Side-chain changes in a nanobody designed against a Campylobacter Tram-like protein

The target was a Tram-like protein from Campylobacter, or possibly one domain of it.

Target sequence: MLDKISKLCVREGLLLQKFQTLDIASFTRSRSYGAYFGVDLKSYNVLLFMRDAKSRFVMRDAEFLLSLASDISASLGKVVKKRVLFYNSQMCSKSAKFLKENGFSLYAFV

Starting nanobody, numbered sequentially along the chain: QVQLVESGGGLVQVGGSLRLSCVVSGSTSSFLLVGWYRQAPGKRREMVADIDYFGDTEYAGSVKGRFTISRDNAKKTSYLQMNNVKPEDTGVYYCRLFGIISYWGQGTQVTVSS

Predicted structure:
Amino acid sequence: MLDKISKLCVREGLLLQKFQTLDIASFTRSRSYGAYFGVDLKSYNVLLFMRDAKSRFVMRDAEFLLSLASDISASLGKVVKKRVLFYNSQMCSKSAKFLKENGFSLYAFV
Amino acid sequence: QVQLVESGGGLVQVGGSLRLSCVVSGSTSSFLLVGWYRQAPGKRREMVADIDYFGDTEYAGSVKGRFTISRDNAKKTSYLQMNNVKPEDTGVYYCRLFGIISYWGQGTQVTVSS
């Protein structure tokens, strides 16, 4: 679990300090998402999500993920402008555009 | 500021039905996991049902098959449909919005009479 997210971060050149796993059980019953926090080398706060699910990522998923990211940022008391999604499904183009417009970088994995 | 307002409580006869509503307002982002709890006089507040953003639900065993939780994401509203009510369903029903900090409504009284 941590090994996979660490390898993906290295693959994409995401070098993060103060890395921590976030518990999202109070937000959802879904077990498809991992959530993580870190600080990049320029001292920007970064929220990372890994979605491990084969169903196509659609607008409903994008709206959920944005809401989750906003609630986590509020609970941390931090401004988080950098957001990352690792995903292993097909991705709806509207959903990808929506997430990118809201500060997400999207990276597929296998 | 997040506010939860329950409505729809009242007097209902044994075997009858009642529909509770909970409207969440004042939040700009969150309506992810929401639930209903109840408290009878002299008892602890207990979970009744909850539902997440994707519609996955959980029910207390005592209400399974009789109560149905649902949600309208556009209206930020949760509903509890109570069917075939029993005297033991009497109590104050509270809406809960989960999160790092949970928010609770004021409660709505349900009284089941024979």

Every structure, and every effect on binding, was a computational judgment drawn from a model of the interface, and none was measured.

The first variant carried Y53F in the binder's CDR2 loop, and predicted binding was essentially unchanged. Tyr53 had rested against target Phe64. Phenylalanine kept that contact and also reached target Arg60, which suggested that the ring was sufficient here and the hydroxyl group dispensable. The starting design remained the template, the best design so far and the basis for the next variant.

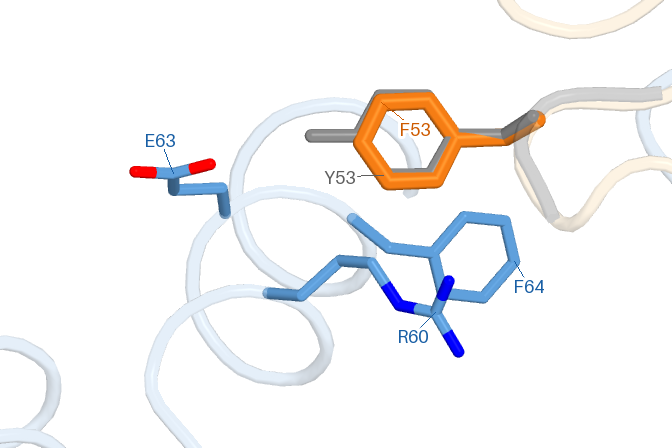
The Y53F change, with the old side chain in gray, the new one in orange, and target Arg60, Glu63 and Phe64 in blue. Dashes in these pictures mark polar contacts in a single prediction; only those that persist from model to model count as bonds in the text.

With D52S/I100V, predicted affinity fell sharply. In the template, Asp52 of CDR2 lay against target Thr28 and Arg29, hydrogen bonding to the former and to the backbone of the latter. Ile100 of CDR3 contacted target Phe27 and Ser75. The variant could not be placed reliably on the target. Serine's shorter reach and lack of charge offered a plausible cause, but the two changes were not separated.

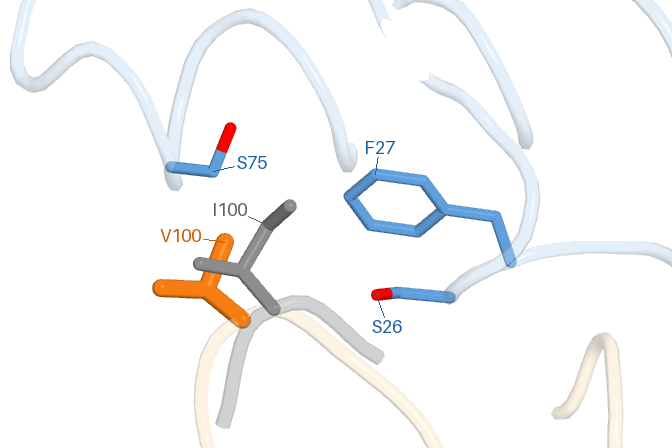
The I100V change with target Ser26, Phe27 and Ser75.

The single change D52E weakened predicted binding. Glutamate retained the charge but only grazed target Thr28, and the aspartate's hydrogen bonds were gone. In CDR1, binder Leu32 also lost contact with target Ser67, and binder Leu33 with target Phe27. One extra methylene group apparently put the carboxylate out of register with the target loop, so charge alone did not seem to satisfy this site.

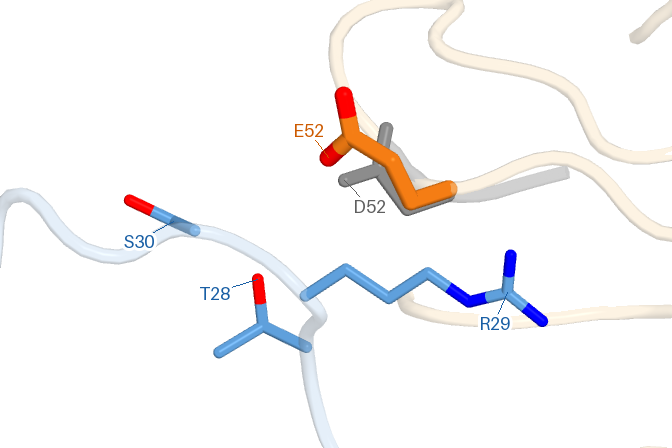
The D52E change with target Thr28, Arg29 and Ser30.

Next came D56N in CDR2, and the modelled interface improved. Asp56 had only brushed target Arg29, and asparagine made similarly faint contact with target Arg29 and Ser30. Elsewhere, binder Phe54 ceased to pack against target Arg60. These contacts did not explain the gain, although removing a charge from a loop already rich in carboxylates may have helped. This variant became the template.

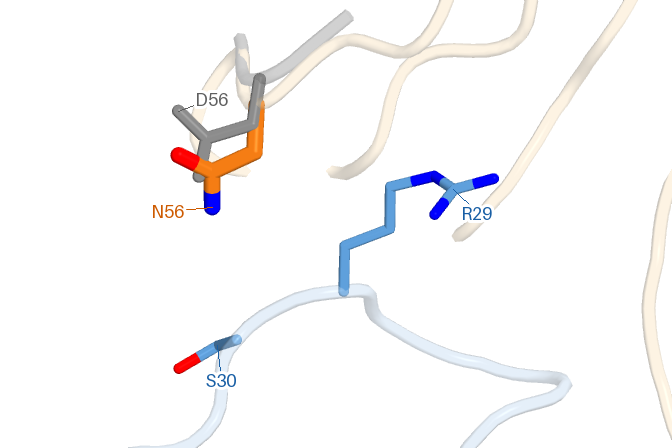
The D56N change with target Arg29 and Ser30.

The pair L33V/Y53D made predicted binding much weaker. Binder Leu33 had lain against target Ser26 and Phe27, and binder Tyr53 against target Arg60 and Phe64. No dependable model of the new complex emerged. Valine would shorten one nonpolar contact, while aspartate would put a charge beside a phenyl ring, and either or both could have been responsible.

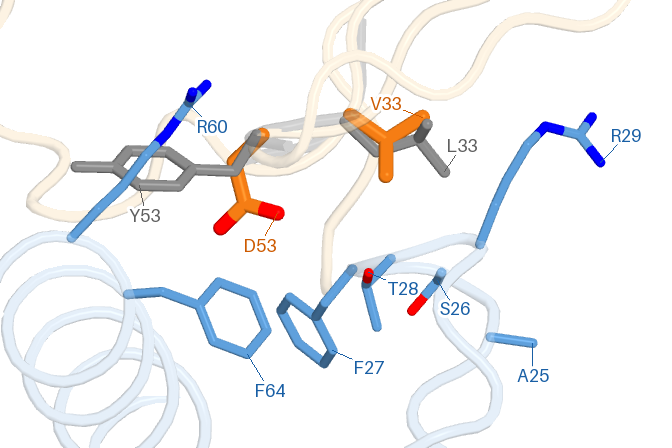
The L33V/Y53D variant laid onto the template's pose, with target residues including Ser26, Phe27, Arg60 and Phe64.

Predicted affinity fell with D50L in CDR2. Asp50 had formed a salt bridge with target Arg29, which the leucine scarcely reached. The arginine gained packing from binder Leu33 and a salt bridge with binder Glu58, but these evidently did not make up the difference. The position of the countercharge appeared to matter as well as its presence.

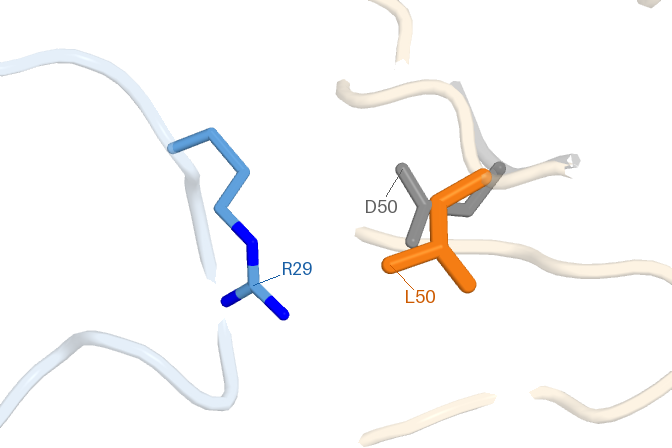
The D50L change with target Arg29.

When F54E was introduced in CDR2, the modelled interface deteriorated. Phe54 had packed against target Asp61 and Phe64. Glutamate still touched Phe64 and added a hydrogen bond to target Ser30, but it brought its negative charge close to that of Asp61. Repulsion, together with the cost of drawing a carboxylate out of water, probably outweighed both the new bond and a new contact between binder Leu32 and target Asp71.

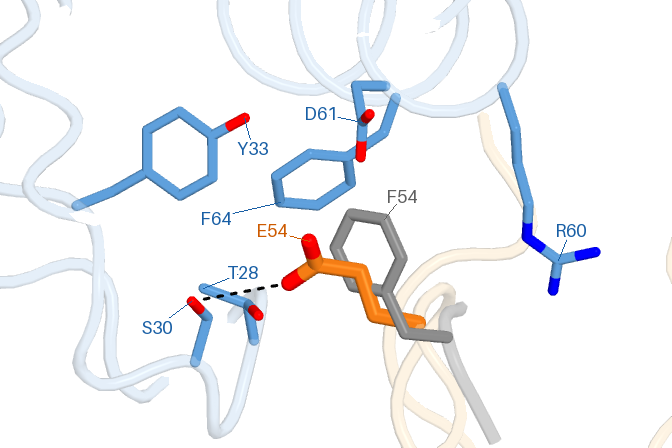
The F54E change with target residues including Ser30, Arg60, Asp61 and Phe64.

For L33W/D50N, predicted affinity fell steeply. The template's Leu33 contacted target Ser26 and Phe27, and its Asp50 paired with target Arg29. The variant's position on the target was too uncertain for contacts to be read. It presented a much bulkier side chain to this target loop while withdrawing the arginine's countercharge, so crowding and the loss of the salt bridge were both possible causes.

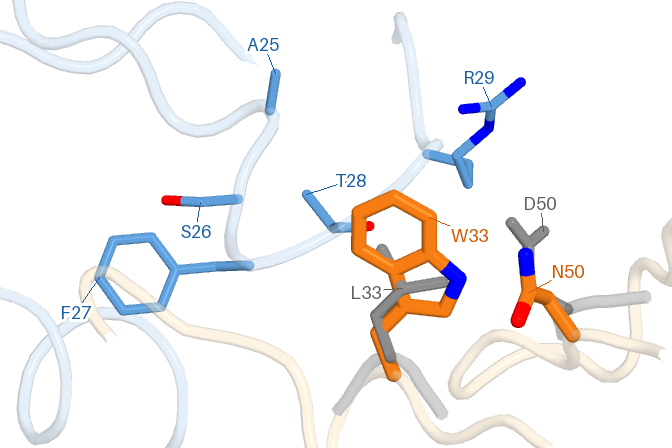
The L33W/D50N changes with the target loop from Ala25 to Arg29.

Two changes in CDR3, F98Y/I100V, made predicted binding stronger. Tyr98, like the phenylalanine before it, only skimmed target Ser26, and Val100 met target Ser75 as isoleucine had. The pair added a hydroxyl group and trimmed one carbon, leaving the loop a little less hydrophobic, but the contacts revealed no reason for the gain. Neither change could be credited alone, and both were carried into the template alongside D56N.

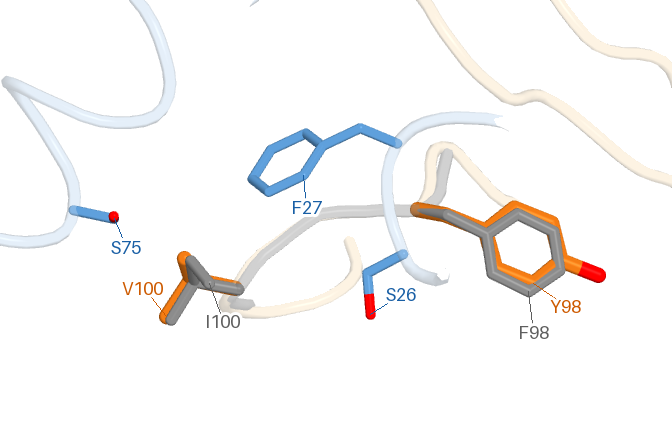
The F98Y/I100V changes with target Ser26, Phe27 and Ser75.

On this template, L33F/D52E weakened predicted binding. Leu33 had contacted target Ser26 and Phe27, whereas Phe33 lay along target Phe27, Thr28 and Arg29. Glu52 kept a hydrogen bond to target Thr28 but lacked those that Asp52 had made to the backbone of target Arg29 and Ser30. Binder Glu58 gained a salt bridge with target Arg29, and binder Tyr53 lost a hydrogen bond to target Glu63. The loss of backbone bonding echoed D52E alone, making glutamate the likelier cause.

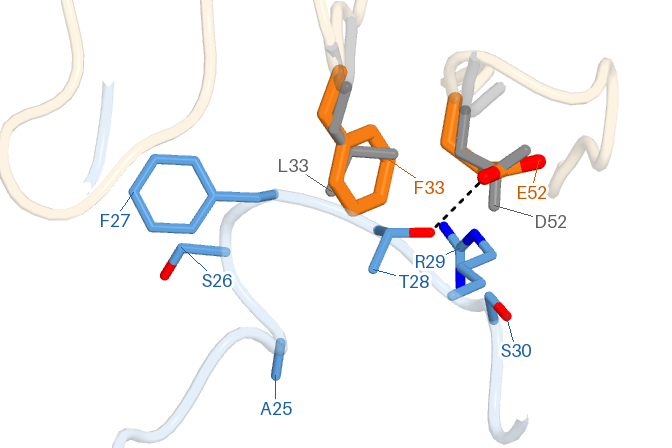
The L33F/D52E changes with the target loop from Ala25 to Ser30.

The modelled interface deteriorated severely with L32I/D50E. Binder Leu32 had nestled among target Phe27, Phe64, Ser67 and Leu68, a largely hydrophobic patch where loop met helix, and binder Asp50 had held the salt bridge to target Arg29. No trustworthy arrangement was found for the variant. Both changes preserved chemical character while altering branching or length, which suggested that at least one of these sites was sensitive to shape.

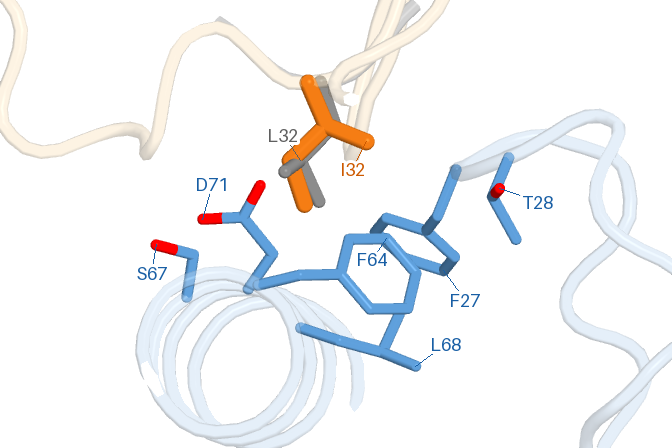
The L32I change with target residues including Phe27, Phe64, Ser67 and Leu68.

In CDR1, S30N left predicted affinity about level. Binder Ser30 had touched target Ser67 and hydrogen bonded to target Asp71. Asparagine, also a hydrogen bond donor, preserved both interactions and added packing against Asp71. The bond between binder Tyr53 and target Glu63 disappeared without evident net cost. The template kept its serine.

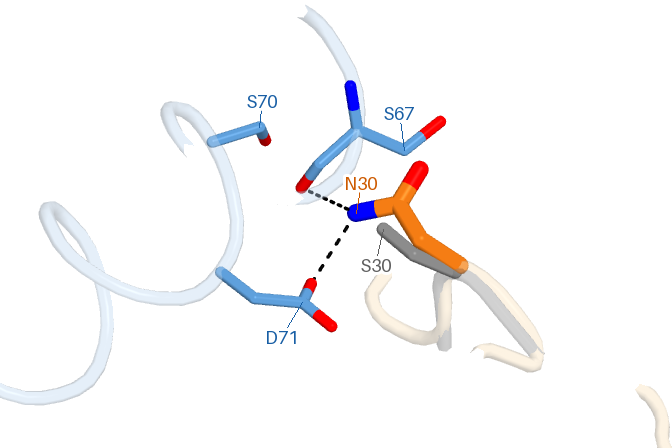
The S30N change with target Ser67, Ser70 and Asp71.

At the same position, S30L gave weaker predicted binding. Leucine maintained the contact with target Ser67, but its side chain had no donor to offer target Asp71. Since serine and asparagine had performed alike, the simplest reading was that this site rewarded a hydrogen bond to the carboxylate and allowed some freedom in the group that supplied it.

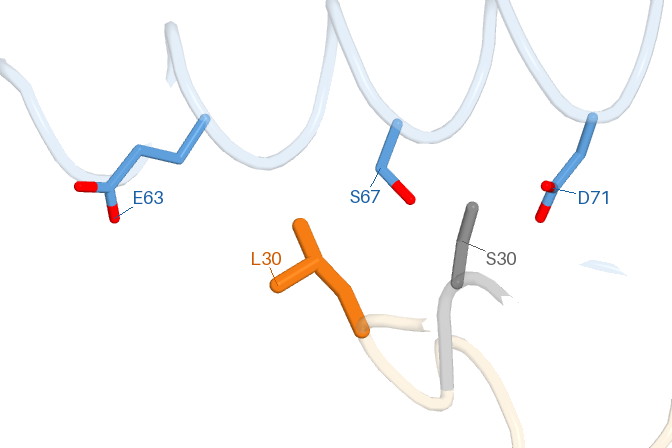
The S30L change with target Glu63, Ser67 and Asp71.

L33F was then made alone, and the modelled interface was neither better nor worse. The ring kept leucine's contacts with target Ser26 and Phe27 and extended to Thr28 and Arg29, while binder Asp52 stopped packing against that arginine. Broader contact brought no net benefit, and the change was not retained. Its neutrality reinforced the inference that glutamate had been the liability in L33F/D52E.

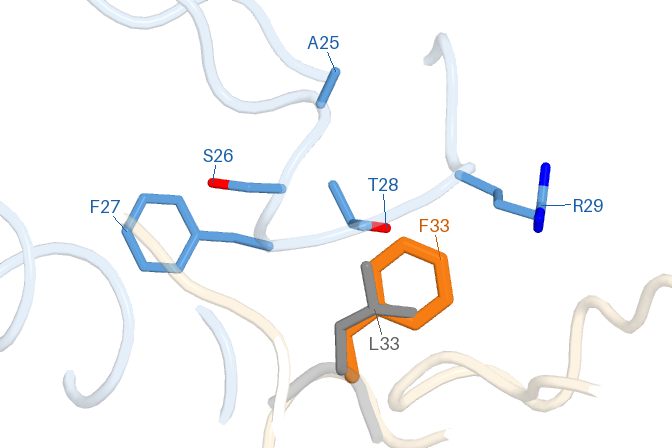
The L33F change with the target loop from Ala25 to Arg29.

With Y98R in CDR3, predicted affinity fell. Tyr98 had made only glancing contact with target Ser26, but arginine placed a positive charge near target Arg29. The neighboring binder Gly99 also lost its backbone-to-backbone hydrogen bond with target Ser26. Repulsion may have shifted the loop, which would explain how a position with so little direct contact could still do harm.

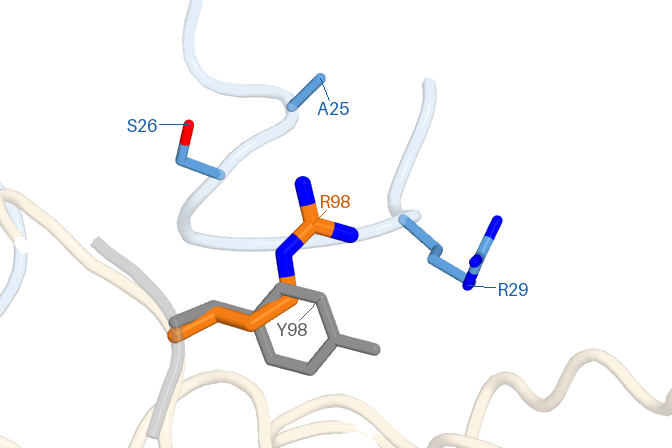
The Y98R change with target Ala25, Ser26 and Arg29.

With F54L in CDR2, predicted affinity rose. In the template, Phe54 packed only against target Phe64. Leucine kept that contact, packed against target Arg60 and hydrogen bonded to it through the binder backbone, while binder Tyr53 gave up its own backbone bond to Arg60. Binder Leu32 and Tyr53 gained packing with target Asp71 and Glu63, respectively, and binder Asp52 lost packing with target Arg29. The smaller nonpolar side chain may have let the loop settle more comfortably against the helix. The change joined the template.

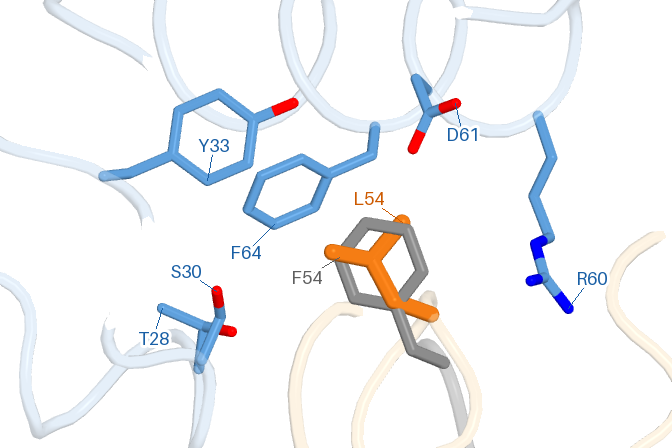
The F54L change with target residues including Arg60, Asp61 and Phe64.

The combination D52W/L54D left predicted binding far weaker. Binder Asp52 had hydrogen bonded to target Thr28 and the backbone of target Arg29 and Ser30, while binder Leu54 had lain against target Arg60 and Phe64. The variant yielded no credible binding geometry. Tryptophan was unlikely to reproduce the compact polar network, and aspartate returned an acid to the position where glutamate had fared poorly, but their shares of the damage were unknown.

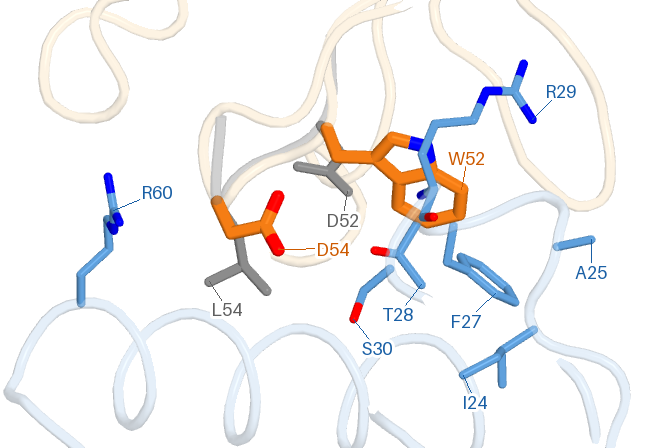
The D52W/L54D variant laid onto the template's pose, with target residues including Thr28, Arg29, Ser30 and Arg60.

The best design overall carried F54L/D56N/F98Y/I100V. Its predicted binding was far stronger than that of the starting nanobody, and its interface was modelled with confidence.

Final sequence: QVQLVESGGGLVQVGGSLRLSCVVSGSTSSFLLVGWYRQAPGKRREMVADIDYLGNTEYAGSVKGRFTISRDNAKKTSYLQMNNVKPEDTGVYYCRLYGVISYWGQGTQVTVSS

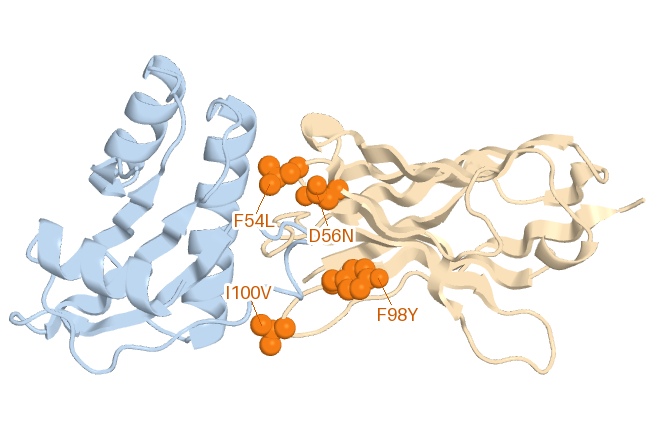
The whole final complex, with the target in pale blue, the binder in pale orange and the side chains changed by F54L/D56N/F98Y/I100V as orange spheres.

The predictions favored a binder that met the target loop from Ser26 to Ser30 with two short acidic side chains: Asp50 to pair with target Arg29, and Asp52 to hydrogen bond with target Thr28 and the adjoining backbone. Leucine or phenylalanine served at binder position 33 against the same loop, and binder Gly99 added a backbone bond. Around target Phe64, the preference was for nonpolar packing from binder Leu32, an aromatic ring at position 53, and leucine over phenylalanine at 54. Binder position 30 did best with a hydrogen bond donor for target Asp71. At the margins, the predictions preferred binder Asn56 and the pairing of Tyr98 with Val100, for reasons the contacts left open.

The changes to avoid in the binder, by the same predictions, were replacing either key aspartate, even lengthening Asp52 to glutamate, and removing the donor at position 30. They also disfavored bringing like charges together, whether by an acid at binder position 54 near target Asp61 or an arginine at position 98 near target Arg29.